Engineer: The target is a DUF192 domain-containing protein from a Candidatus Woesearchaeota archaeon: MEAGLINLTQNKAIAHDFKACKSLISKARGLMFSKKRNLIFIFDKEKKISLHMLFVFFPVWAVYLDKGKKAIYKKKLYPFISCIRPEHKAKYILELVKNPAINEGDKISWQKQKLL

The starting minibinder is: HLSEEERKAIVAFLLDKFNNAIKDTEAKIAELEARIGSLSKEEREDLRIHKVVLKVHLFGRSIVRKQ

Folding the sequences together gives this model.
Amino acid sequence: MEAGLINLTQNKAIAHDFKACKSLISKARGLMFSKKRNLIFIFDKEKKISLHMLFVFFPVWAVYLDKGKKAIYKKKLYPFISCIRPEHKAKYILELVKNPAINEGDKISWQKQKLL
Amino acid sequence: HLSEEERKAIVAFLLDKFNNAIKDTEAKIAELEARIGSLSKEEREDLRIHKVVLKVHLFGRSIVRKQ
Repeated sequence: MEAGLINLTQNKAIAHDFKACKSLISKARGLMFSKKRNLIFIFDKEKKISLHMLFVFFPVWAVYLDKGKKAIYKKKLYPFISCIRPEHKAKYILELVKNPAINEGDKISWQKQKLL
Repeated sequence: HLSEEERKAIVAFLLDKFNNAIKDTEAKIAELEARIGSLSKEEREDLRIHKVVLKVHLFGRSIVRKQ
């Protein structure tokens, strides 16, 4: 399987295409004014992260992952009106355009190809 | 300051985004309403929220159309 994003706990592919956001600018923009696409936000350390949907024109599923890539929080976000307050610490955040097969506690993995 | 050409390009881009989002949102509402009598609690909430989202998209498009 050449799947990009995998649920190790369930042994299921979640998504084949995604883009990693490491820079401050790419994280700040996120999916604003974007076409439908999957993103992984990568932070330098675990911290409380808020999310907004301003100028995002489609629903997304947000999944907060700890430093061990374990899913700790999942929420469906709607265009413009949804947000997540900074209550959960994460080192990684998935923003996925389809409801992912992920339960809290699941371990997630991905392979980096053609990064930067 | 933006040129007239740049302004027209931005307006066209935003109208396209809103029109596509409106189309997708209307399709989702229609899909759920076709099954209105059999929706789960979660699906009923999804329907309610998509109706709000539709109003937001329509309002956003109306603002862009005034430009």

Analyst: Every structure and binding change here is a computational prediction, unconfirmed by measurement.

Engineer: The binder's D46, on helix 2, forms a salt bridge with target K76 and a hydrogen bond to target Y78. Does D46Q tighten or loosen binding?

Analyst: It loosens it greatly, by prediction, leaving no reliable pose. Glutamine can hydrogen bond but is longer and uncharged, so the lost pairing with K76 is a likely cause.

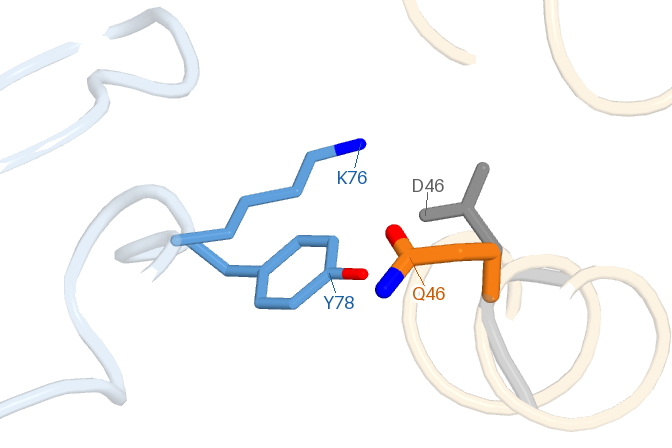
D46Q, overlaid on the parent's pose near target K76 and Y78, with the old side chain gray, the new one orange and target residues blue. Each close-up shows one of several predicted models, with close polar atoms joined by dashes; the description keeps to bonds found in a majority of the models.

Engineer: Further along helix 2, V53 rests against target Y78, P79 and I81, and V56 against target F80. Do V53A and V56I together hurt binding?

Analyst: Yes, predicted binding drops sharply and the placement becomes uncertain. Alanine may leave a hollow, or isoleucine may crowd F80; the pair doesn't tell us which.

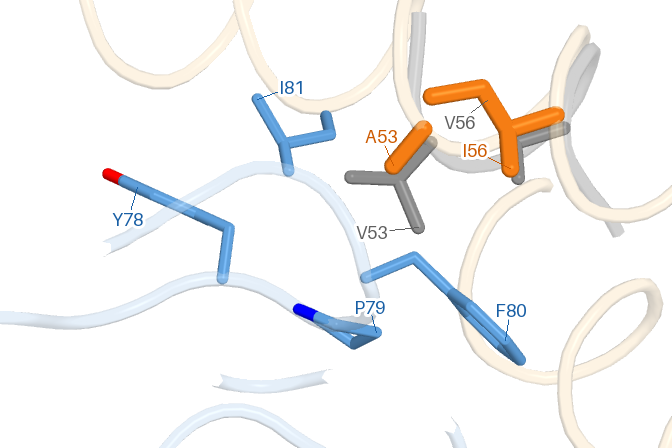
V53A and V56I beside target Y78, P79, F80 and I81.

Engineer: On helix 1, D24 makes a salt bridge with target K36. Does the D24Y variant bind less well than the parent sequence?

Analyst: Yes, far less well in the model, with no dependable pose. A bulky neutral ring probably cannot replace the carboxylate's attraction to that lysine.

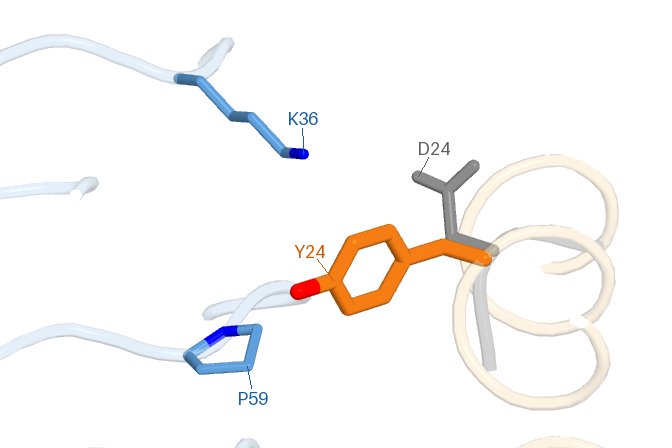
D24Y with target K36 and P59.

Engineer: The binder's A21 sits against target F57, H50 meets target Y78, and V52 only grazes target I81. Do A21K, H50N and V52I impair binding?

Analyst: Yes, severely, according to the prediction, and no clear pose emerges. A long charged lysine may not fit where alanine did, and asparagine offers Y78 no ring, but the blame can't be assigned.

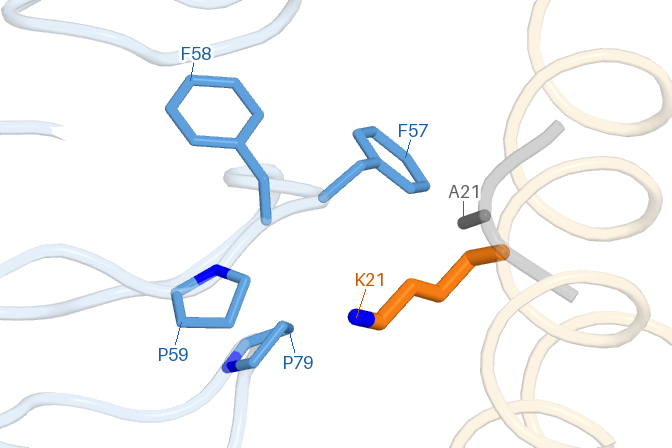
A21K among target F57, F58, P59 and P79.

Engineer: K17, on helix 1, hydrogen bonds to the backbone of target S34 and lies against target F57. Does K17D strengthen or weaken the complex?

Analyst: It is predicted to weaken it greatly, and the pose is unresolved. Aspartate likely lacks the hydrocarbon length to cover F57 and brings negative charge close to that ring.

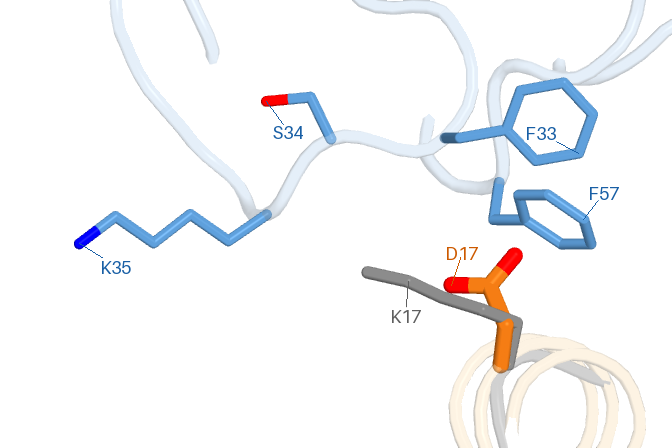
K17D, overlaid on the parent's pose, with target F33, S34, K35 and F57.

Engineer: The binder's F18 contacts target F57 and F80, D24 pairs with target K36, and H50 touches target Y78. With F18V, D24N and H50F, is binding tighter or looser?

Analyst: Much looser, the model suggests, without a trustworthy pose. Valine shrinks an aromatic contact, asparagine removes a charge, and phenylalanine discards histidine's polar nitrogens. Any could matter.

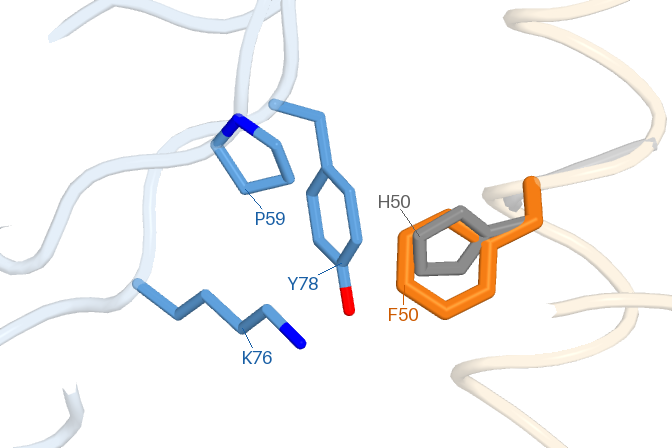
H50F, overlaid on the parent's pose, with target P59, K76 and Y78.

Engineer: Take those same three residues and their contacts. Do F18Y, D24Q and H50I hurt binding?

Analyst: Yes, the computed loss is large, and the binder has no convincing placement. Every replacement of D24 so far removes its charge, which fits a need for the K36 salt bridge, though the other two mutations may contribute.

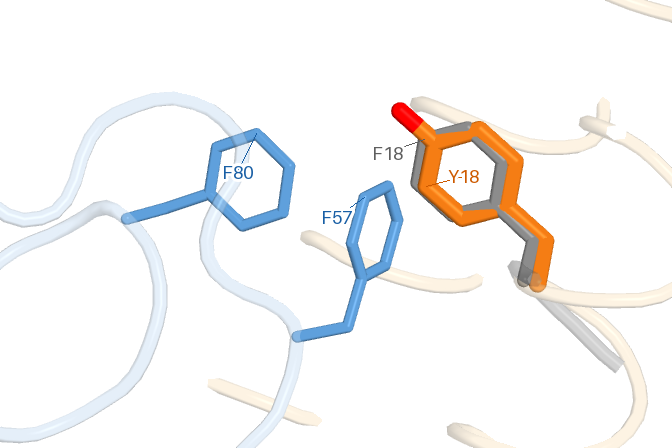
F18Y, overlaid on the parent's pose, with target F57 and F80.

Engineer: R44, on helix 2, has no lasting contact with the target. Does R44Q bind less well than the parent sequence?

Analyst: No, it is predicted to bind better, and it becomes the parent sequence. Q44 stays clear of the target too, so contacts don't explain the gain. Less positive charge might suit this lysine-rich target, but that is speculation.

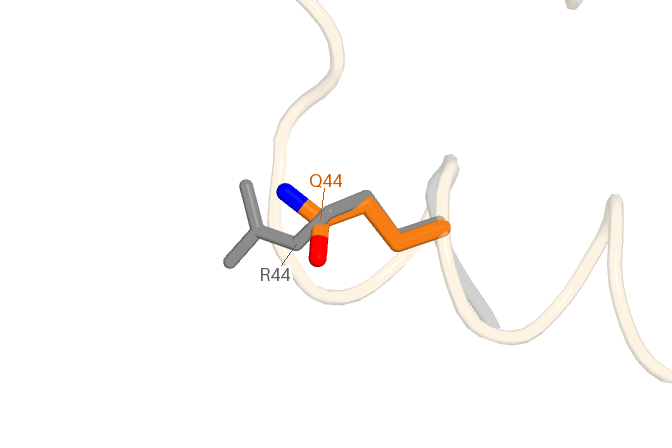
R44Q, with no target residue near enough to show.

Engineer: The binder's K17 meets target S34 and F57, F18 meets target F57 and F80, and D46 engages target K76 and Y78. Do K17I, F18I and D46Y impair binding?

Analyst: Yes, heavily in the prediction, with no settled pose. A hydrogen bond donor, an aromatic ring and a salt-bridging charge all go at once. Losing D46 alone was already costly, so the isoleucines are hard to judge.

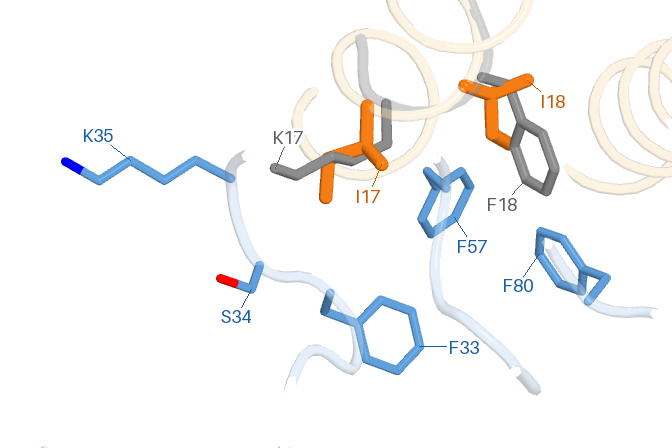
K17I and F18I, overlaid on the parent's pose, with target F33, S34, K35, F57 and F80.

Engineer: K17 still touches target S34 and F57, while the binder's H57, on helix 2, lies against target P79 and F80. Do K17L and H57L strengthen or weaken the complex?

Analyst: They strengthen it in the model, and both enter the parent sequence. L17 gives up the hydrogen bond but contacts target F33 and F57. Binder L57 keeps only target F80. Leucine plausibly suits these aromatic surfaces, though neither mutation can take sole credit.

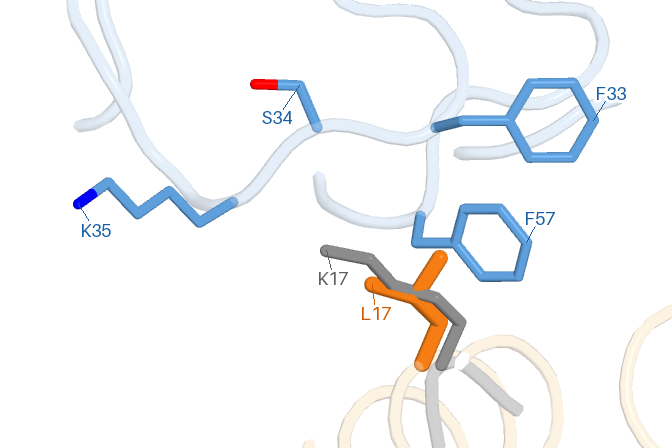
K17L with target F33, S34, K35 and F57.

Engineer: Now binder L17 touches target F33 and F57, F18 touches target F57 and F80, and binder L57 touches target F80. Do L17Q, F18Y and L57F tighten or loosen binding?

Analyst: They loosen it, going by the prediction. Q17 and Y18 each retain only target F57. The binder's new F57 reaches target F57, P79 and F80, yet the variant still falls behind. Perhaps the added polar groups suit this greasy patch poorly, or the larger ring displaces its neighbors.

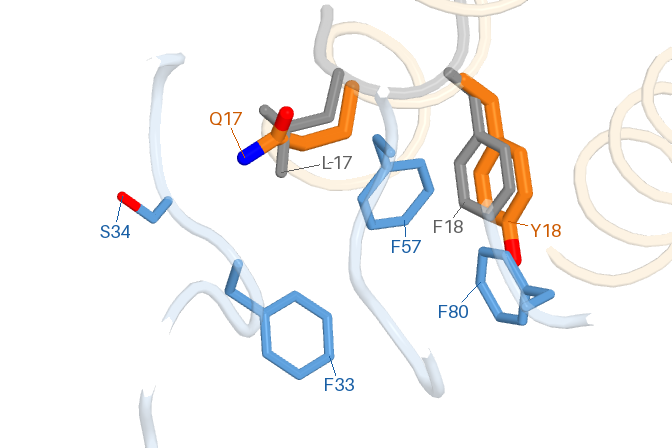
L17Q and F18Y with target F33, S34, F57 and F80.

Engineer: L14, on helix 1, leans on target F33, while H50 meets target Y78 and V56 target F80. Do L14W, H50M and V56N hurt binding?

Analyst: Yes, badly by the computation, and the pose is no longer dependable. Tryptophan may be too large, methionine loses the ring beside Y78, and asparagine puts a polar amide against F80. Their effects can't be separated.

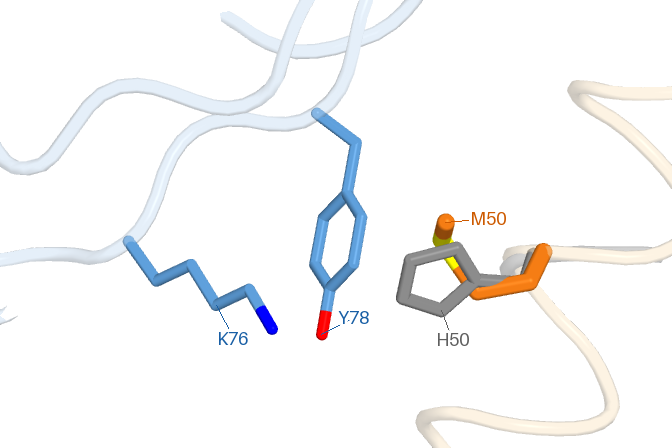
H50M with target K76 and Y78.

Engineer: On helix 1, L14, L17 and F18 together cover target F33, F57 and F80. Does the variant with L14N, L17V and F18I bind less well than the parent sequence?

Analyst: Yes, it is expected to bind far less well, with no reliable placement. The changes probably thin the hydrophobic cover, and asparagine and beta-branched residues also tend to favor helices less than leucine does.

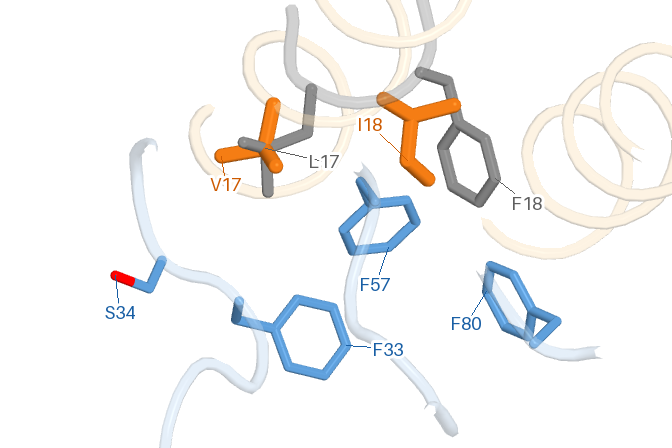
L17V and F18I with target F33, S34, F57 and F80.

Engineer: The binder's L14 contacts target F33, I49 target Y78, and V56 target F80. Do L14V, I49Y and V56W impair binding?

Analyst: Yes, predicted binding falls steeply and no firm pose remains. Valine may fall short of F33, while two large rings may overfill spaces suited to compact side chains. None is tested alone.

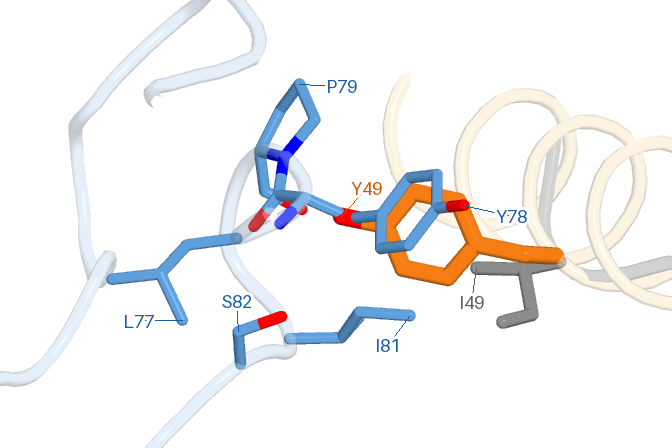
I49Y, overlaid on the parent's pose, with target L77, Y78, P79, I81 and S82.

Engineer: D16, on helix 1, makes no persistent target contact. Does D16E strengthen or weaken the complex?

Analyst: It weakens the modelled complex greatly. E16 has the same charge and also makes no persistent contact, so the interface offers no explanation.

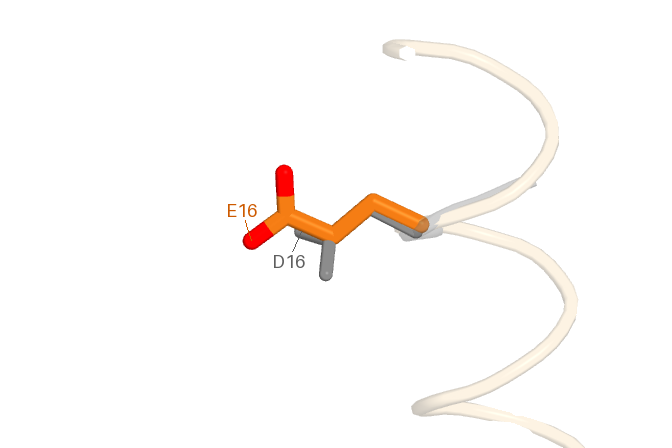
D16E, with no target residue close enough to draw.

Engineer: L17 rests on target F33 and F57, while K28 on helix 1 and L58 on helix 2 have no regular target contact. With L17K, K28E and L58K, is binding tightened or loosened?

Analyst: Tightened, by prediction, so this becomes the parent sequence. The restored K17 regains its hydrogen bond to the target's S34 backbone and touches target F57, but not F33. Binder V56 also picks up target I81. E28 and K58 make no regular contact. The hydrogen bond may help, as may changes to the binder's own surface, but no mutation is isolated.

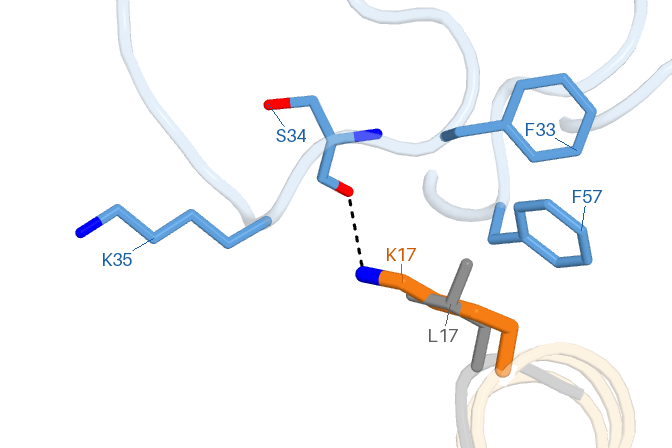
L17K with target F33, S34, K35 and F57.

Engineer: Which design is best overall?

Analyst: That one, carrying K28E, R44Q, H57L and L58K relative to the start. Its predicted binding is far better and its modelled interface is confident: HLSEEERKAIVAFLLDKFNNAIKDTEAEIAELEARIGSLSKEEQEDLRIHKVVLKVLKFGRSIVRKQ

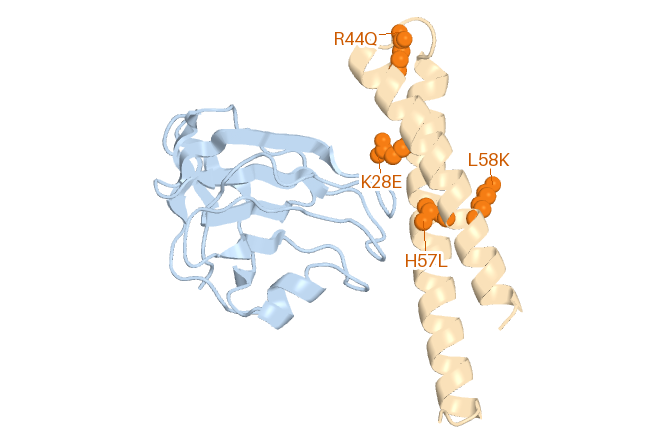
The whole final complex, with the target pale blue, the binder pale orange and side chains that differ from the start as orange spheres.

Engineer: So what does this target want from a binder?

Analyst: The predictions favor hydrophobic cover for its mostly loop-borne site, with acidic partners for two lysines. On binder helix 1, F13 and L14 cover target F33, F18 spans target F57 and F80, and small A21 fits against target F57. Position 17 does well with lysine, which reaches the target's S34 backbone, and leucine also appears in an improved variant.

On helix 2, I49, H50 and V53 meet target Y78, with V53 also touching target P79 and I81. Binder V56 and L57 cover target F80. Keep D24 for target K36, and D46 for target K76 and Y78.

The predictions argue against neutralizing either aspartate or putting aspartate at 17. They also disfavor resizing the hydrophobic contacts or making them polar, though that evidence comes from combined mutations. Positions away from the interface need care too: R44Q helps and D16E hurts predicted binding, without a steady target contact from either.